This site on a DUF6968 domain-containing protein from Pseudoalteromonas posed a problem of mixed chemistry. An exposed leucine sat on a short turn between strands, surrounded by backbone groups, amide side chains and a glutamate. An antibody covering it had to accommodate greasy and polar groups side by side, while displacing water from both.

Target sequence: MILSEYVAINLSGEQNNMIIEVYSPEPDPLPGGDFRCKVRIQALNIDEFAYGVDALQAYCLSVKLLKIRLDEKQQEGWQFYFPGHLDHAIDFNDGYF

Starting antibody Fv: VH: QVQLQESGPGLVKPSETLSLTCTVSGFTPKEYNDHWVRQAPGKGLEWLGVINNKGYTLYNTPFTSRLTISVDTSKNQFSLKLSSVTAADTAVYYCARLDGLFNIHWGQGTLVTVSS VL: EIVLTQSPDFQSVTPKEKVTITCRASQSVGNHLHWYQQKPDQSPKLLIKHATELVSGIPSRFSGSGSGTDFTLTINSLEAEDAATYYCQQNKTSTVTFGQGTKLEIK

Binder residues are marked VH or VL and numbered sequentially along each chain, not by an antibody scheme; unmarked residues belong to the target. The structures and outcomes described here were computed, so they are plausible predictions that no measurement has confirmed.

## Step 1: VH G100P

The first swap put proline in place of VH G100, a CDR-H3 residue that only grazed I9, Q15 and L86. Predicted binding was stronger, and the swap was kept. Proline rested against Y81 and L86, probably adding nonpolar contact while stiffening the loop.

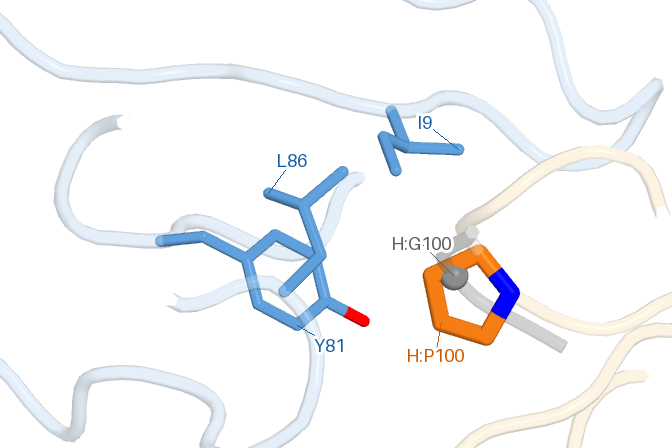
VH G100P is shown with the old residue in gray, the new one in orange, and target I9, Y81 and L86 in blue. Only one of the repeated predictions is pictured each time, with dashes for its possible hydrogen bonds; a bond that most other predictions lack is treated as absent in the text.

## Step 2: VH V50M

VH V50 in CDR-H2, which lay against L11, was lengthened to methionine. The modelled interaction got far weaker, so valine stayed. The variant could not be placed reliably on the target, leaving crowding near L11 as only a possible explanation.

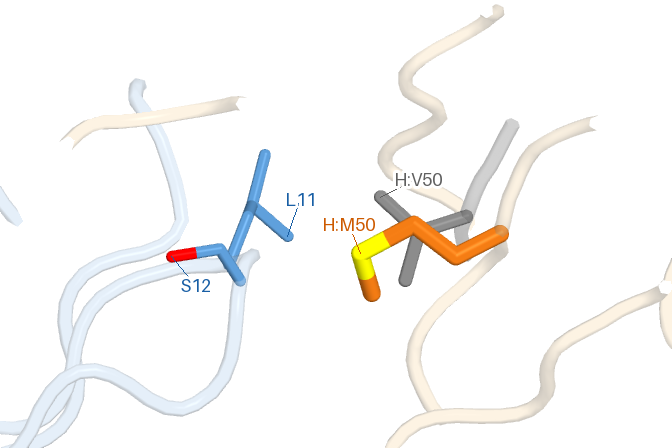
VH V50M is shown beside target L11 and S12.

## Step 3: VH N33G

In CDR-H1, VH N33 touched L11 and hydrogen-bonded to the backbone of N10 and L11. Swapping it for glycine was predicted to diminish binding, and asparagine was retained. Glycine made no lasting contact, suggesting that this position needed a side chain able to reach the turn.

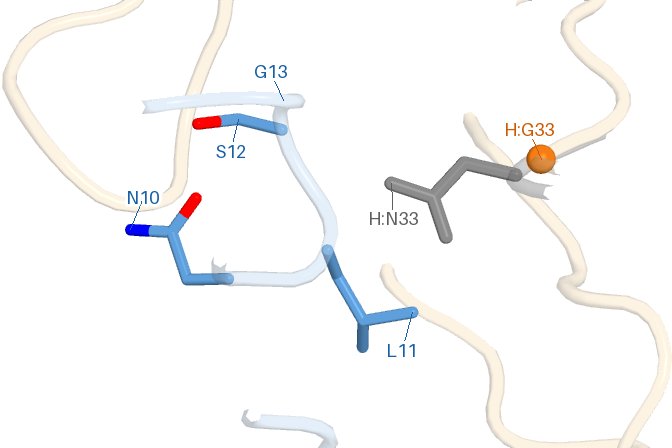
VH N33G appears with target N10, L11, S12 and G13.

## Step 4: VH N33Q and VH P100G

This step lengthened VH N33, the partner of N10 and L11, to glutamine and returned VH P100, which met Y81 and L86, to glycine. Predicted affinity was much lower, and neither swap was kept. Glutamine still touched L11 and bonded to the backbone of N10 and G13, while glycine gave up the proline's packing. Step 1 suggested that losing proline explained part of the drop, but glutamine's share was not isolated.

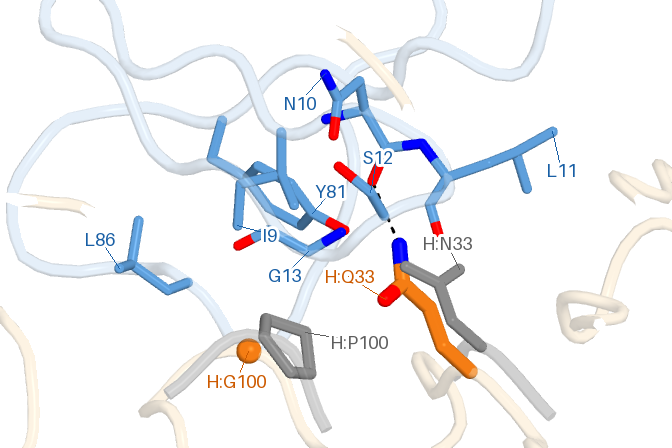
VH N33Q and VH P100G are shown with target I9 through G13, Y81 and L86.

## Step 5: VH N33D

Aspartate replaced VH N33, putting an acid where an amide had bonded to the backbone of N10 and L11. Predicted binding was far weaker, and the swap was dropped. No dependable binding geometry emerged. Aspartate lacks the amide's hydrogen-bond donor, and burying its charge beside L11 may have been costly.

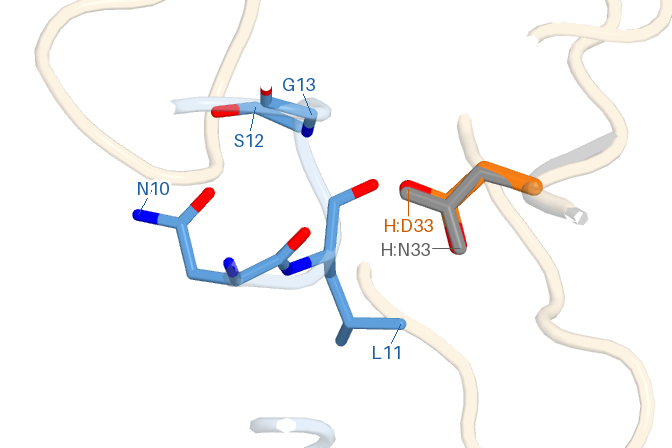
VH N33D is laid onto the earlier design's pose beside target N10 through G13.

## Step 6: VH E31T and VH K54H

Threonine replaced VH E31 in CDR-H1, then in contact with Q79, Y81 and A89, and histidine replaced VH K54 in CDR-H2, which skimmed Q74 and Q79. Predicted affinity was about the same, and the best design so far stood. Threonine touched Q79 and hydrogen-bonded to Y81, while histidine stayed peripheral. New backbone bonds from VL T93 to N10 and E14 brought no evident net gain.

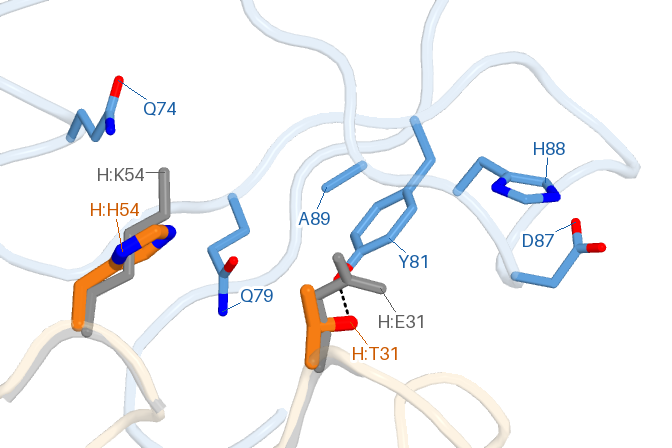
VH E31T and VH K54H appear near target Q74, Q79, Y81 and A89.

## Step 7: VH Y56I

VH Y56 in CDR-H2 leaned on Q75 and G77 at the end of a target helix. Swapping it for isoleucine was predicted to boost binding, and this joined VH G100P in the best design so far. Isoleucine kept those contacts and also reached L11, while backbone hydrogen bonds appeared from VH P100 to Q15 and from VL T93 to N10. The smaller, branched side chain may have let the loops settle closer.

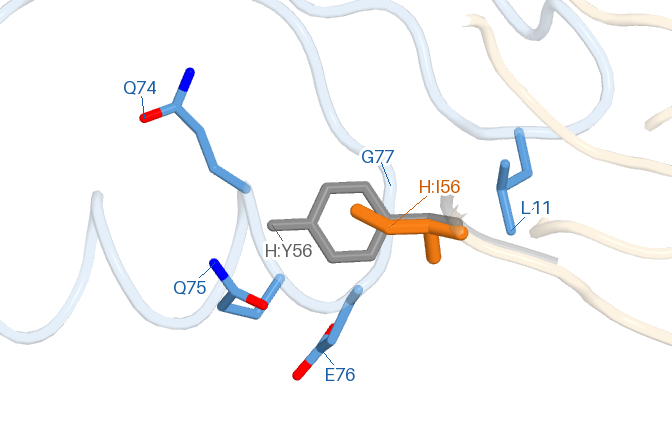
VH Y56I is shown with target L11 and Q74 through G77.

## Step 8: VL S94G

VL S94 in CDR-L3, which brushed N10, L11 and S12, became glycine. The modelled interaction was essentially unchanged, and serine stayed. Glycine also made only glancing contact, and VL T93 lost its backbone bonds to N10 and S12, suggesting that these contributed little on balance.

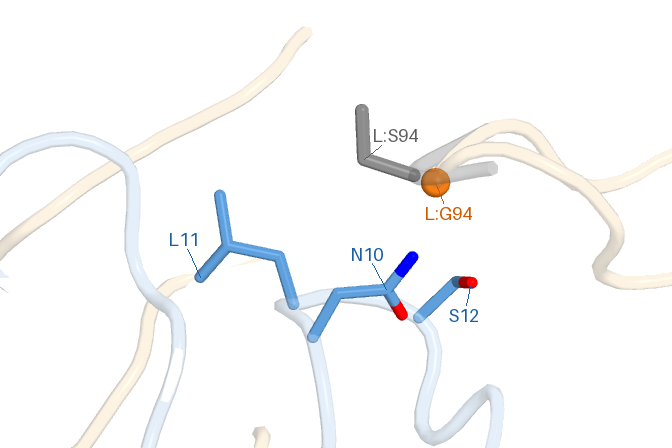
VL S94G appears beside target N10, L11 and S12.

## Step 9: VH N33L and VL T93N

Leucine replaced VH N33, removing the amide that bonded to the backbone of N10 and L11. Alongside it, asparagine replaced VL T93 in CDR-L3, whose backbone bonded to N10, S12 and E14. Predicted affinity was higher, and both swaps were carried forward.

VH L33 lay against L11, and VL N93 kept only the bond to E14. Nearby, VH L58 met L11, VL V96 met S12, and the VL S94 backbone bonded to S12. A more complete nonpolar enclosure of L11 plausibly outweighed the lost hydrogen bonds, although neither swap was tested alone.

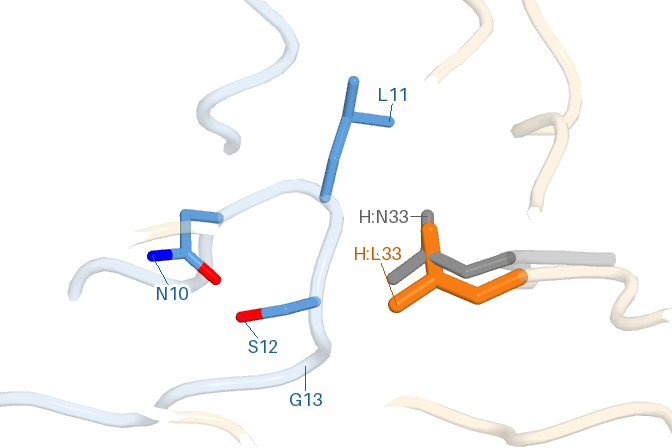
VH N33L is shown against target N10 through G13.

## Step 10: VH L101K

VH L101 in CDR-H3, which rested on L86, was swapped for lysine. Predicted binding held about level, so leucine remained. Lysine also contacted L86, probably using the hydrocarbon part of its side chain while leaving its charge in water.

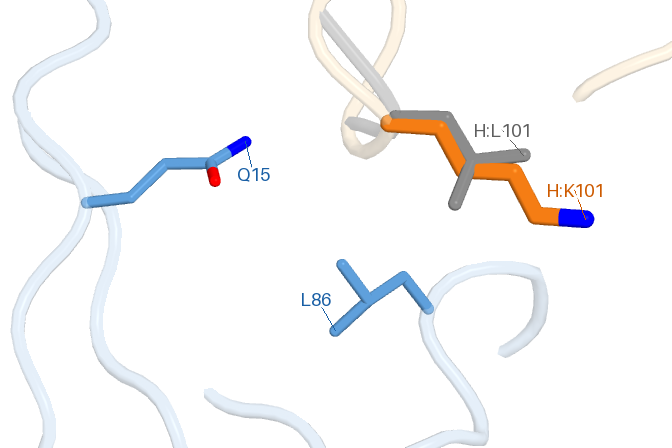
VH L101K appears with target Q15 and L86.

## Step 11: VH P100I

Isoleucine replaced VH P100, which sat against Y81 and L86 and bonded through its backbone to Q15. The swap was expected to hurt binding and was set aside. Isoleucine reached I9 as well as Y81 and L86, but the Q15 bond disappeared. VH E31 also left A89, and VL S94 traded its S12 bond for one to N10. Proline's compact, constrained shape seemed to matter more than extra nonpolar bulk.

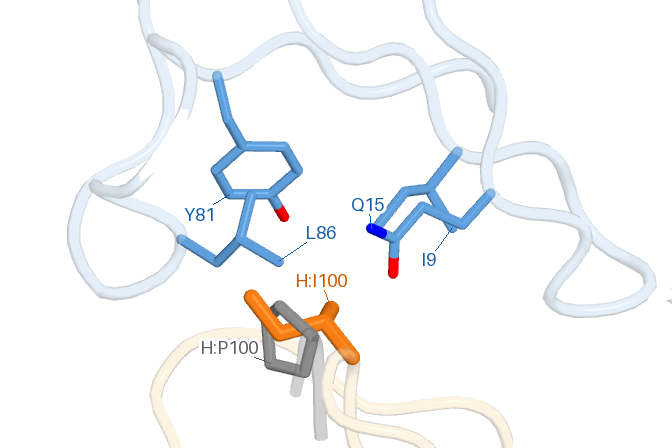
VH P100I is shown among target I9, Q15, Y81 and L86.

## Step 12: VL H32L

VL H32 in CDR-L1 lay along E14 and Q15 and hydrogen-bonded to N16. With leucine in its place, the modelled interaction got weaker, so histidine was retained. Leucine touched only E14, and the VH P100 bond to Q15 was lost. A hydrocarbon side chain was probably a poor match for this polar stretch.

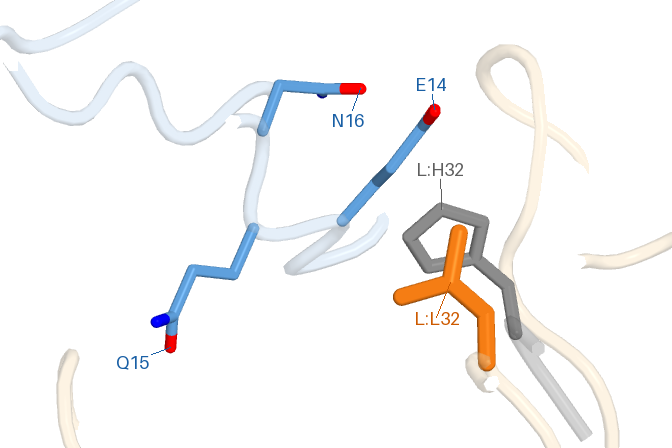
VL H32L appears beside target E14, Q15 and N16.

## Step 13: VH L33F and VH I56E

VH L33, against L11, grew to phenylalanine, while VH I56, against Q75 and G77, became glutamate. Predicted affinity was far lower, and both swaps were discarded. Phenylalanine contacted I9 and L11, and glutamate touched L11 but left the helix end. The VH P100 bond to Q15 and the VL S94 bond to S12 also went. Extra bulk, a charge beside L11, or both may have disturbed the fit.

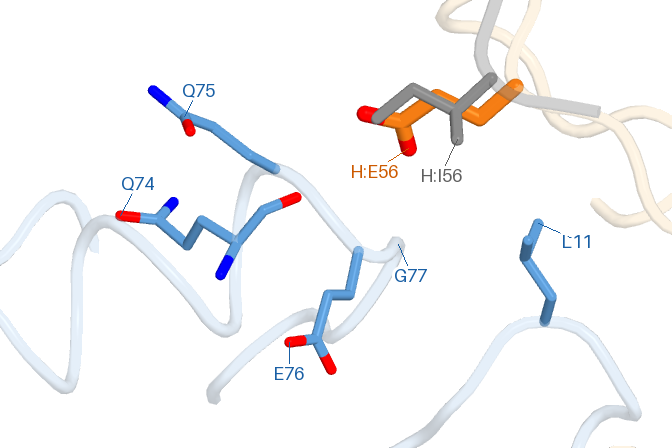
VH I56E is shown near target L11, Q75 and G77.

## Step 14: VH N52V and VH K54Q

Within CDR-H2, valine replaced VH N52, which bordered L11, and glutamine replaced VH K54, loosely near Q74 and Q79. The pair was predicted to diminish binding greatly and was not kept. Valine still touched L11, while glutamine had no persistent partner. These small contact changes did not explain so large a loss.

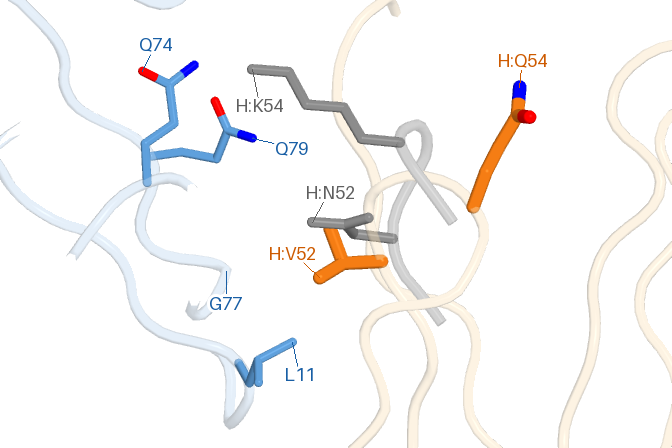
VH N52V and VH K54Q appear with target L11, Q74, G77 and Q79.

## Step 15: VH E31D and VL N91T

VH E31, resting on Q79 and A89, was shortened to aspartate. Threonine replaced VL N91 in CDR-L3, which touched S12, bonded to it through its own backbone, and used its side chain to bond to the backbone of S12 and G13. Predicted binding was weaker, and neither swap was adopted.

Aspartate hydrogen-bonded to Q79 and Y81, while threonine stayed on S12 without the side-chain bonds. Losing those may have outweighed new contacts elsewhere, though the two effects could not be separated.

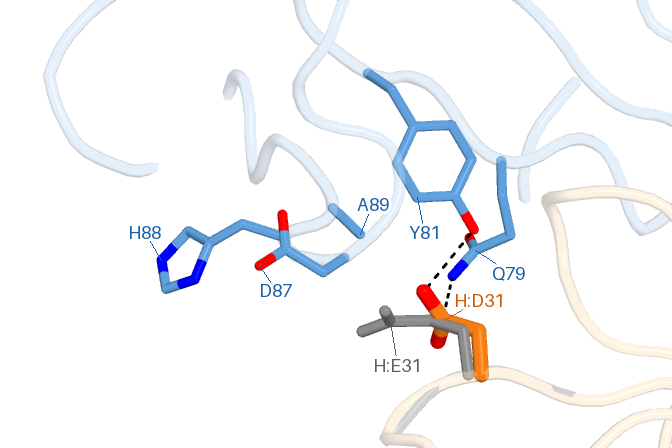
VH E31D is shown with target Q79, Y81 and D87 through A89.

## Step 16: VL N91L

VL N91 alone was swapped for leucine, removing the amide that engaged the S12 and G13 backbone. The modelled interaction got weaker, and asparagine stayed. Leucine touched G13 and kept its backbone bond to S12, but VL S94 lost its S12 bond and VH I56 left Q75. Since leucine is of broadly similar shape, the amide's hydrogen bonding was probably what mattered.

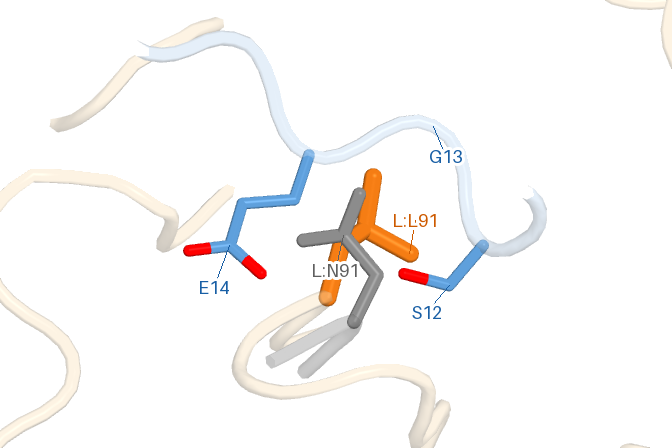
VL N91L appears against target S12, G13 and E14.

## Step 17: VH E31Y and VL H32Q

Tyrosine replaced VH E31, the neighbor of Q79 and A89, and glutamine replaced VL H32, the partner of E14, Q15 and N16. Together they were expected to hurt binding, and neither was kept. Tyrosine touched only A89, while glutamine met E14 and bonded to the Q15 backbone but missed N16. The VH P100 bond to Q15 and the VL S94 bond to S12 were lost too. The partial resemblance to step 12 suggested a cost of removing histidine, though tyrosine may have contributed.

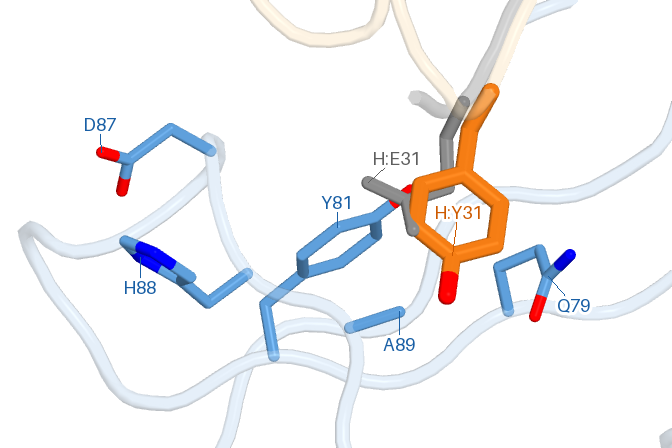
VH E31Y is shown near target Q79, Y81, H88 and A89.

## The best design and what the site favored

The best design overall came from step 9 and carried VH N33L, VH Y56I, VH G100P and VL T93N. Its predicted binding was far stronger than that of the start, and its interface was modelled with confidence.

Final sequence: VH: QVQLQESGPGLVKPSETLSLTCTVSGFTPKEYLDHWVRQAPGKGLEWLGVINNKGITLYNTPFTSRLTISVDTSKNQFSLKLSSVTAADTAVYYCARLDPLFNIHWGQGTLVTVSS VL: EIVLTQSPDFQSVTPKEKVTITCRASQSVGNHLHWYQQKPDQSPKLLIKHATELVSGIPSRFSGSGSGTDFTLTINSLEAEDAATYYCQQNKNSTVTFGQGTKLEIK

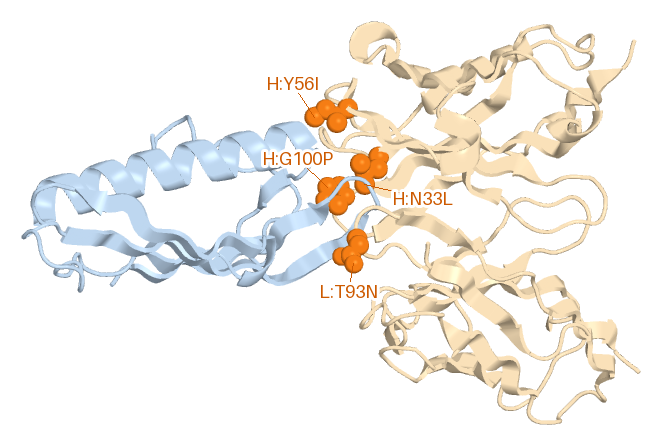
The whole final complex is shown with the target in pale blue, the binder in pale orange, and side chains that differ from the start as orange spheres.

The predictions favored a snug, uncharged enclosure of L11, formed by VH L33, VH V50, VH N52 and VH L58, with VH I56 covering the nearby helix end. In CDR-H3 they preferred VH P100 against Y81 and L86 over either glycine or isoleucine.

The polar surface called for hydrogen-bonding partners: VL N91 for the S12 and G13 backbone, and VL H32 for E14 through N16. VH N53 bonded to Q79 and VL K92 formed a salt bridge with E14, though neither was varied. VH L101K, VL S94G and the pairing of VH E31T with VH K54H were tolerated.

The predictions argued against glycine or aspartate at VH 33, methionine at VH 50, and leucine at VL 32 or VL 91. Paired swaps also cast doubt on an aromatic ring at VH 33, an acid at VH 56 and valine at VH 52. Overall, they favored moderately sized, mostly aliphatic VH side chains around the exposed leucine, with polar VL side chains meeting the turn and strand beside it.